# Fitting a minibinder to an acidic surface on SsgA

How can a small helical protein cover greasy side chains when they are surrounded by carboxylates? That was the problem posed by this site on an SsgA family sporulation and cell division regulator from Streptomyces. Hydrophobic groups favor burial, while acidic ones give up their water reluctantly unless offered a polar partner.

Target sequence: MEHLVDAEILMDFLADDLEYPIPVRMLYHGCDPLAVRLTFALPGDTPVTWYVARELLLEGLLRPAGEGDVRVLPAQSRHPDAVLIHIRVCEEEALFRSSAPPLLAFLDRTGMVVPVGREDLHPCFQEHLDDELDAIIRTSL

Starting binder, 88 residues: MDKYEFFERLYETLKKKKNESYLSANLYYVVSVILNALNGKKVGEGDVERSIRLIKTMLSAAKAKESKEFLRTILKELEEIYEEIQSQ

This is the structural model for those sequences.
């Protein structure tokens, strides 16, 4: 039984007038059912990891979505089957373009591990959530 | 502790942790929505709705009293923001 979804796709890293194909590894674990881990293998740098809400990715396939550091939206005109992912880093913005079909296929696989809307029922999530929240509370308050 | 200070403290912690765990990233997103609204910035109805869904999902899964109280504080603020958007 699959508890982990692991895929790698090529995205276009958009820098100035240039486009660089980069590998992006996407990881989803049923114990952390609300988010996807994306690891961007940037040229000449250490890979960079962001955690993105699964529902943000799903919504961004249809219309602009996002607050904070990550925004996801359908690409327009020249790339009708693509999705743009904007990531803000230290007052700068990195821009990536993904083909929608492989991203959607990955998200569909995550839904087979944990259906959207049923994340609260996953036993591993229930088991660890209180400890993770406690750590945040004690550090913040 | 007033409401603004509460969410500001959470934001500063979550900003440091957002690239270290799935939960911290989701909470960082939610608290970012709340602080933008408290600072008078326009926030998207969809982002408020998604934040509410994220917090309700966590609240349904949480078992500890302190976890539930924490999540309910966040949910209350999101619902107030949502009601303000609906009345405009």
């Amino acid at each position: 039984m699959e508890h982990l979804v692991d895929a790698e796709i090529l995205m276009d890293f958009l820098a100035d007038d240039l486009e660089y194909p980069i590998p992006v590894r996407m990881l989803y674990h049923g114990c952390d059912p609300l988010a996807v881990r994306l690891t961007f293998a940037l040229p000449g740098d250490t890979p960079v990891t962001w955690y993105v809400a699964r529902e943000l990715l799903l919504e961004g396939l249809l219309r602009p979505a996002g607050e904070g550091d990550v925004r996801v939206l359908p690409a327009q005109s020249r790339h009708p089957d693509a999705v743009l992912i904007h990531i803000r880093v230290c007052e700068e913005e990195a821009l990536f373009r993904s083909s929608a079909p492989p991203l959607l296929a990955f998200l569909d696989r995550t839904g087979m591990v944990v259906p959207v809307g049923r994340e609260d029922l996953h036993p591993c999530f229930q088991e660890h959530l209180d400890d993770e929240l406690d750590a945040i509370i004690r550090t913040s308050l | 502790m007033d409401k603004y200070e509460f969410f500001e403290r959470l934001y500063e912690t979550l900003k440091k942790k957002k690239n270290e765990s799935y939960l911290s990233a989701n909470l960082y997103y939610v608290v970012s929505v709340i602080l933008n609204a408290l600072n008078g910035k326009k926030v998207g109805e969809g982002d408020v709705e998604r934040s509410i869904r994220l917090i309700k999902t966590m609240l349904s899964a949480a078992k500890a009293k302190e976890s539930k109280e924490f999540l309910r504080t966040i949910l209350k603020e999101l619902e107030e923001i949502y009601e303000e958007i609906q009345s405009q």

All structures and outcomes here were computed, not measured in the lab. Each round mutated the current lead, initially the starting binder, and was compared with it.

## Round 1: K18N+V33G

K18N+V33G strengthened the modelled interaction and became the current lead. Binder position 18 gave up its salt bridge to target D69, and glycine removed V33's contact with target E67. Meanwhile, the binder's G44 backbone gained a hydrogen bond to E67, and its Y29 moved onto target V70. That rearrangement may explain the gain, but neither mutation was tested alone.

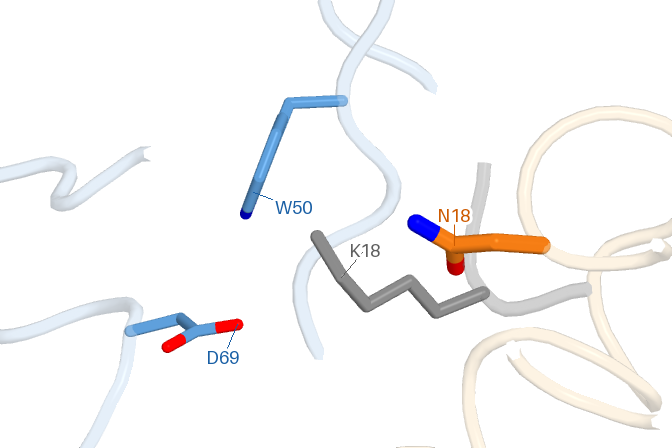
K18N near target W50 and D69, with the old side chain gray, the new one orange and target residues blue. Here and below, any dashes link polar atoms that lie close in one sampled model; the description keeps to bonds found in a majority of the models.

## Round 2: D47L+A61Q

With D47L+A61Q, predicted binding fell sharply. Leucine could not replace D47's hydrogen bonds to the target backbone at G66 and E67. Binder A61 had nestled against target D120 and F125, whereas glutamine only grazed F125 and its neighbors, and the whole binder shifted. Either mutation could be responsible.

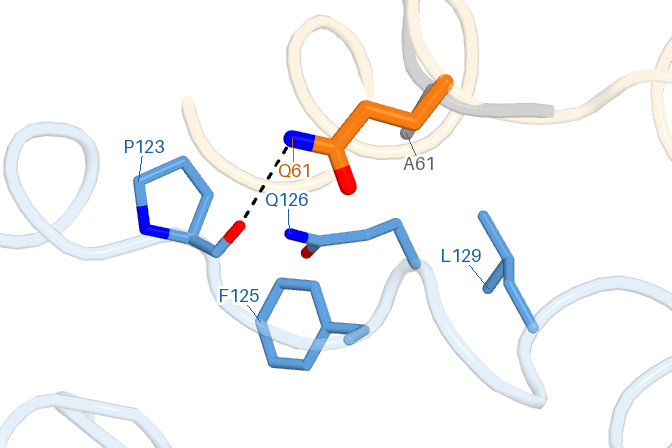
A61Q near target P123, F125, Q126 and L129, with the old binder overlaid on the new pose.

## Round 3: D47R

D47R was expected to hurt. Arginine removed a like-charge pairing with target E67 and still lay against it, but lost the hydrogen bonds to that loop's backbone. Those bonds apparently mattered more than matching charges.

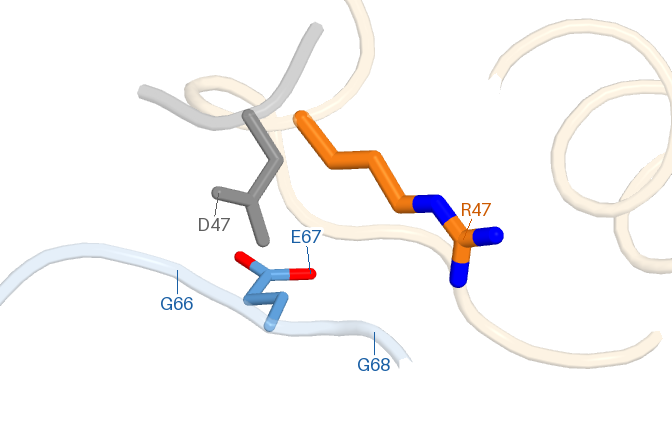
D47R beside target G66, E67 and G68.

## Round 4: A61K

A61K alone made the modelled interaction much weaker. Lysine kept alanine's contact with target F125 but lost the one with D120. A long, charged side chain probably fits poorly where the binder's third helix approaches the target so closely.

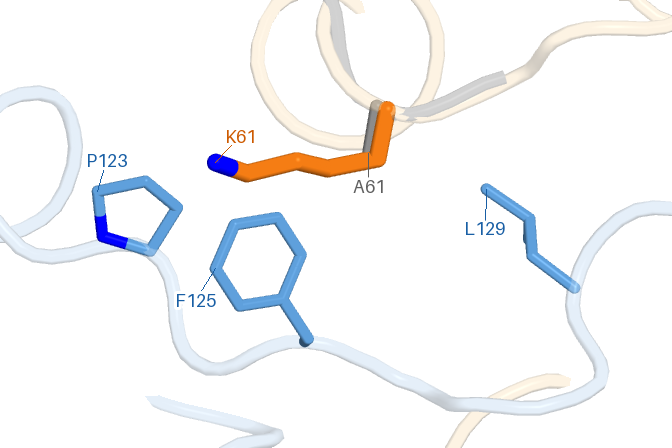
A61K near target P123, F125 and L129, with the old binder overlaid on the new pose.

## Round 5: L54Y+A64H

L54Y+A64H left predicted binding essentially unchanged and was not kept. Tyrosine rested on target L34 as leucine had. Histidine preserved position 64's hydrogen bond to target D130, which comes from the binder's backbone and so need not depend on the side chain.

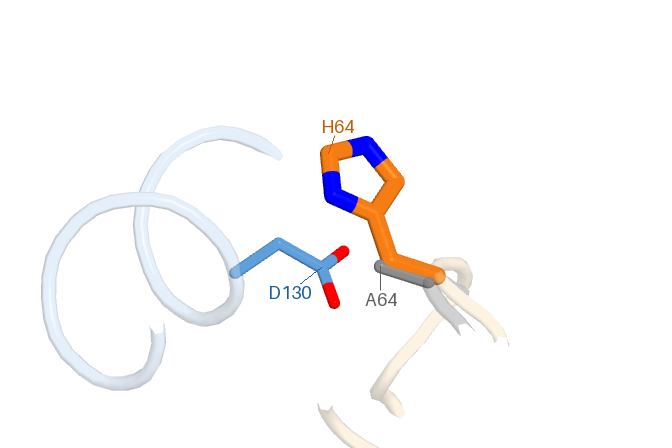
A64H beside target D130.

## Round 6: R9K+A61K

Predicted binding was greatly reduced by R9K+A61K. Binder position 9 only brushed target S140 with either residue, while K61 again lost alanine's fit against target D120. Given round 4, A61K was probably enough to explain the drop.

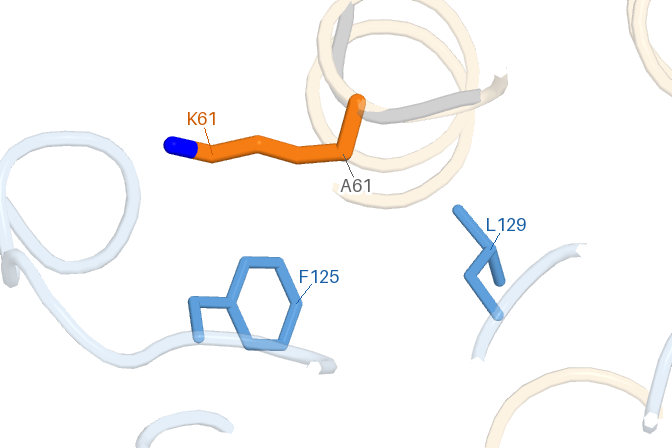
A61K near target F125 and L129, with the old binder superimposed on the new pose.

## Round 7: E20V+L71K

E20V+L71K weakened the modelled interaction severely. Binder V20 gained a backbone hydrogen bond to target Y51, but K71 scarcely reached target L133, which leucine had covered. Putting a charge into that hydrophobic contact is the likelier cause, although the two mutations were not separated.

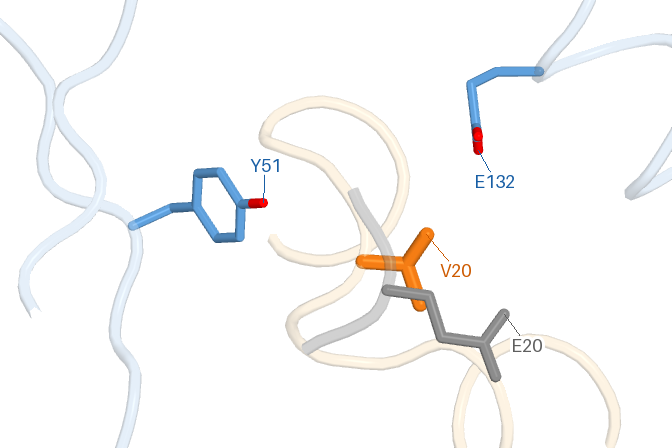
E20V with target Y51 and E132.

## Round 8: T57R+A62M

The pair T57R+A62M reduced predicted binding. Binder T57 had rested on target E119 and D120; arginine formed salt bridges with E55 and E119. Methionine pressed against target L129, D130 and L133, where alanine had made little contact. However, binder S67 lost its hydrogen bond to D130, and binder G44 its bond to target E67, perhaps outweighing the additions.

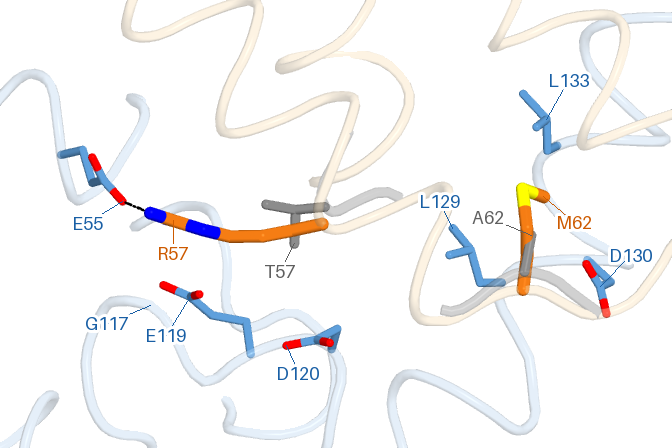
T57R and A62M among target E55, G117, E119, D120, L129, D130 and L133.

## Round 9: A62I+F70V

A62I+F70V was expected to hurt badly. Binder F70 had spanned target L133, I137 and L141, but valine reached only I137. Isoleucine at 62 added contacts much as methionine had, and binder S67 again lost its bond to target D130. Both changes may have loosened the hold on the target's final helix.

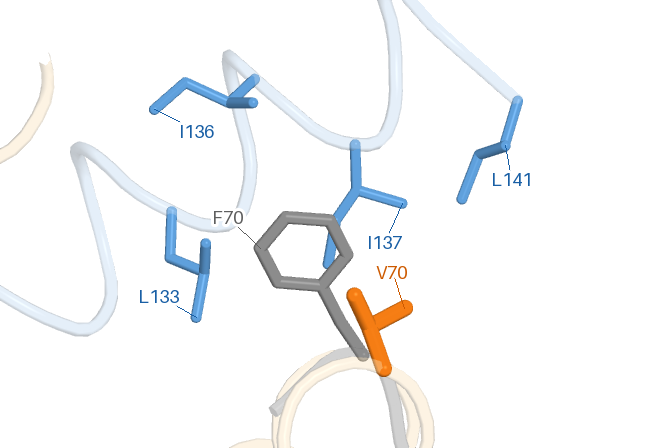
F70V facing target L133, I136, I137 and L141.

## Round 10: T13H+F70I

The modelled interaction got weaker with T13H+F70I. Histidine moved position 13's hydrogen bond from target S140 to T139 and added contact with I136. Isoleucine at 70, like valine, held only target I137, suggesting that a branched side chain could not match the aromatic ring's reach.

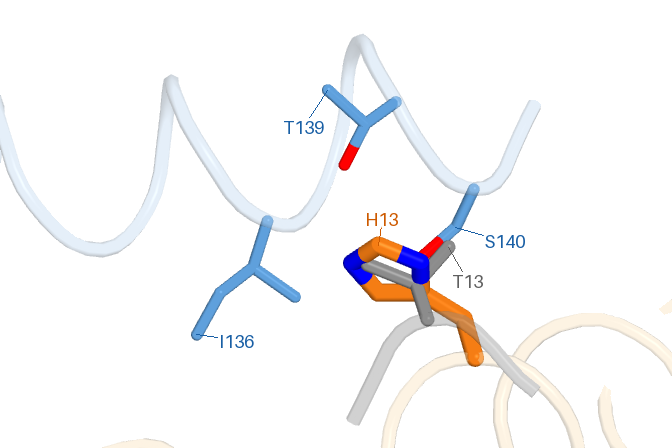
T13H beside target I136, T139 and S140.

## Round 11: N26V

N26V improved predicted binding and joined the current lead. Asparagine had hovered near target L34, A35 and A53, whereas valine settled onto L34. These neighbors are nonpolar, so exchanging an amide for a small hydrocarbon plausibly made burial easier. Binder N36 also regained a hydrogen bond to target E67.

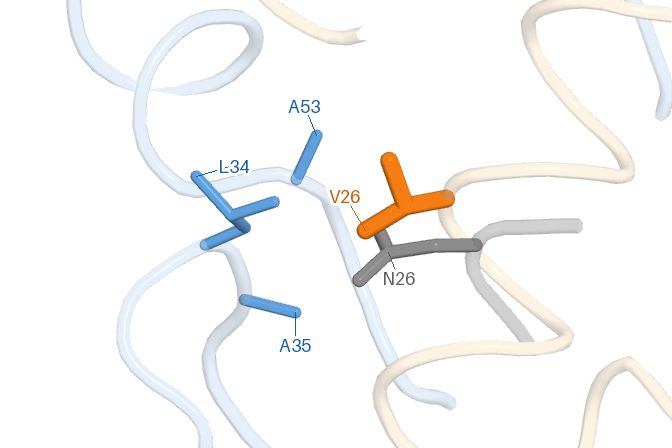
N26V near target L34, A35 and A53.

## Round 12: L27F+L54A

L27F+L54A made little difference to predicted binding, so the current lead stayed. Phenylalanine lay against target L133 and I136, which leucine had only skimmed, while alanine at 54 largely withdrew from target L34. A gain and a loss may have cancelled, or both may have been minor.

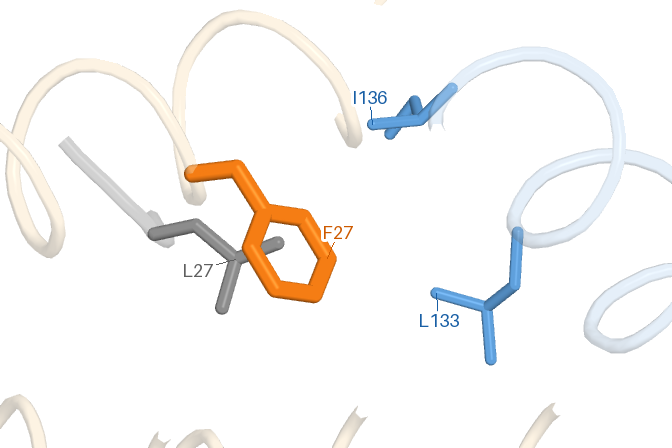
L27F facing target L133 and I136.

## Round 13: A62M+E66N

A62M+E66N brought a large fall in predicted binding. Asparagine removed a negative charge near target D134, which would ordinarily seem useful, and methionine reached target L129 and L133. Once more, though, a larger residue at 62 coincided with binder S67 losing its bond to target D130, hinting at crowding.

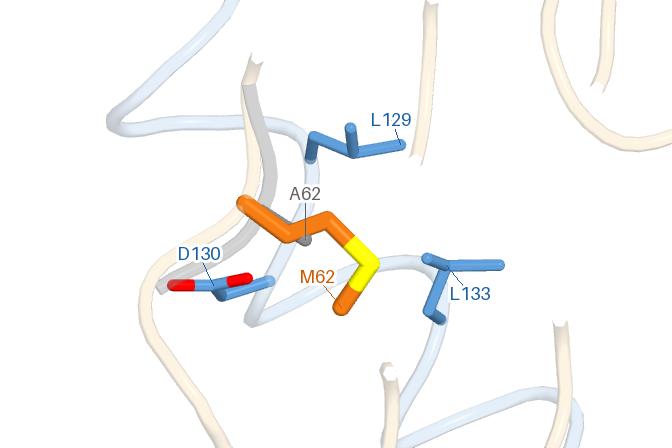
A62M beside target L129, D130 and L133.

## Round 14: S60P

S60P weakened the modelled interaction. Proline stayed against target D120 but could not donate serine's hydrogen bond. It also lacks the backbone NH that a helix relies on, so it may have distorted the binder just before A61.

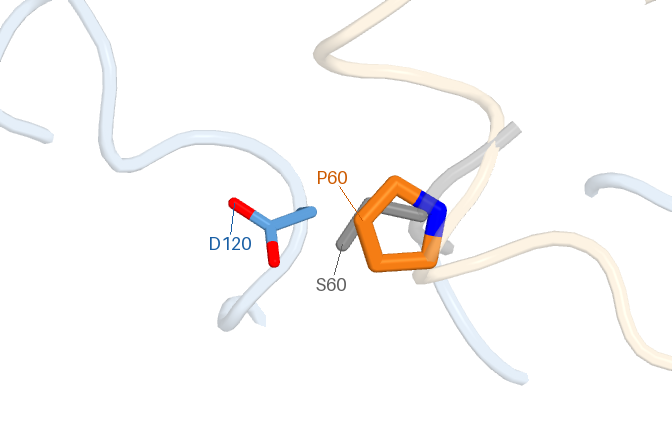
S60P next to target D120.

## Round 15: N18V+A62W

Predicted binding declined with N18V+A62W. Binder position 18 remained at the fringe, near target Y51. Tryptophan reached target L133 and formed its own hydrogen bond to D130, but binder A64 lost its backbone bond to that aspartate. Bulk at 62 again seemed disruptive, though it was never tested alone.

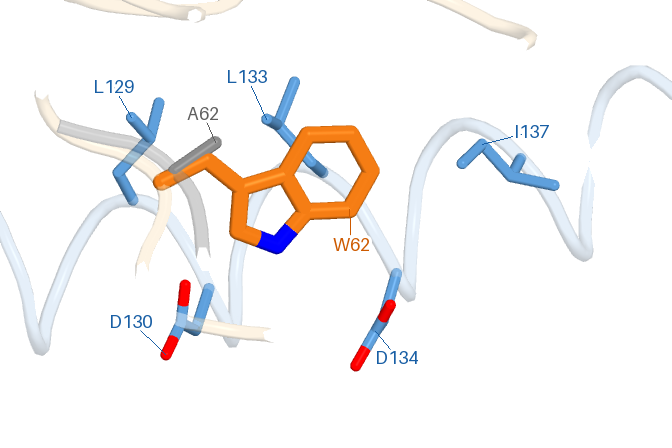
A62W among target L129, D130, L133, D134 and I137.

## Round 16: N18K+Y22G

N18K+Y22G was expected to help, and became the current lead. Lysine restored the starting salt bridge to target D69. Glycine surrendered tyrosine's broad contacts, including target A35, V36, R37 and Y51, but the binder backbone at G22 and L23 now formed hydrogen bonds to target D32. Removing the ring may have allowed a closer approach, although the credit cannot be divided between the mutations.

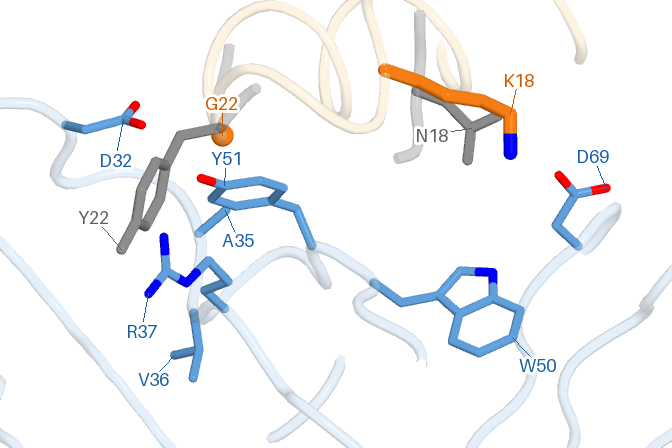
Y22G and N18K with target D32, A35, V36, R37, W50, Y51 and D69.

## Round 17: Y29L+E66W

After Y29L+E66W, the modelled interaction was about as strong as before, and the pair was not retained. Leucine only grazed target D69, where tyrosine had rested. Tryptophan, like the glutamate it replaced, made just glancing contact around target I137. Both positions appeared peripheral.

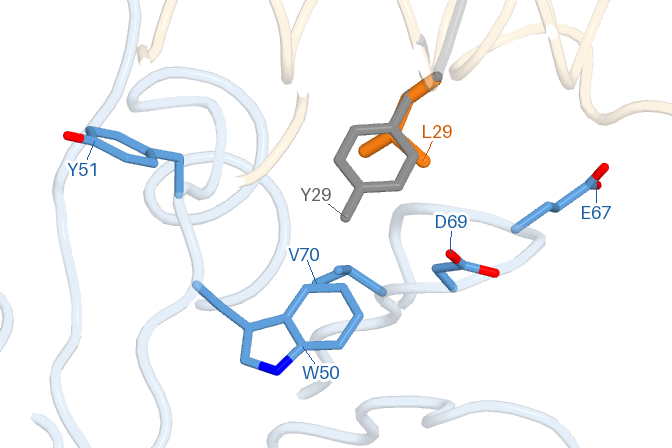
Y29L near target W50, Y51, E67, D69 and V70.

## Round 18: V43I+A61V

Predicted binding held roughly steady with V43I+A61V, leaving the current lead in place. Binder position 43 lost a faint contact with target E67. Valine at 61 kept target D120 and F125 and added Q126 and L129, so a compact nonpolar residue seemed acceptable there. Binder S60 lost its bond to D120, suggesting that proline's cost in round 14 may have involved more than that bond.

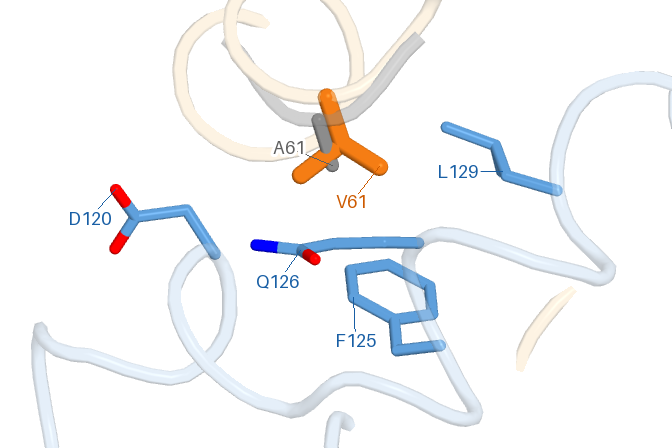
A61V beside target D120, F125, Q126 and L129.

## What this target wants from a binder

The best design came from round 16, with predicted binding far better than the start's. It carried Y22G+N26V+V33G, position 18 having returned to lysine.

Final sequence: MDKYEFFERLYETLKKKKNESGLSAVLYYVVSGILNALNGKKVGEGDVERSIRLIKTMLSAAKAKESKEFLRTILKELEEIYEEIQSQ

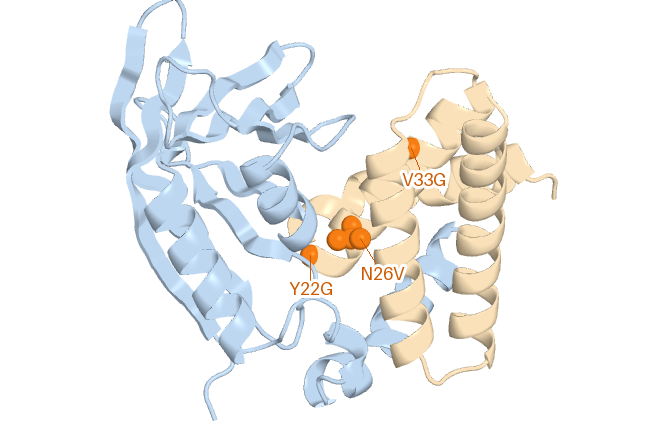
The whole final complex, with the target pale blue, the binder pale orange and side chains that differ from the start as orange spheres.

The predictions favor hydrophobic cover for the target's final helix, with an aromatic ring at binder position 70 and leucine at 71 over target L133 and I137. They also favor compact nonpolar residues at binder positions 26 and 61. Valine at 26 was expected to help on its own, although its contact with target L34 did not persist in the final model.

Around the acidic patches, the favored design used well-placed polar groups: binder D47 to the target's G66 backbone, S60 to target D120, and S67 and the backbone at 63 and 64 to target D130. Binder K18 paired with target D69, and binder R50 and R53 with the target's E55 and E59 patch, though neither arginine was varied. Glycines at 22 and 33 were each favored only as part of a pair.

The predictions argue against long polar side chains at 61, proline at 60 and arginine at 47. Less directly, they discourage enlarging A62, shrinking F70 or putting a charge at 71. On this surface, extra contacts were often a poor trade when they came at the expense of existing hydrogen bonds.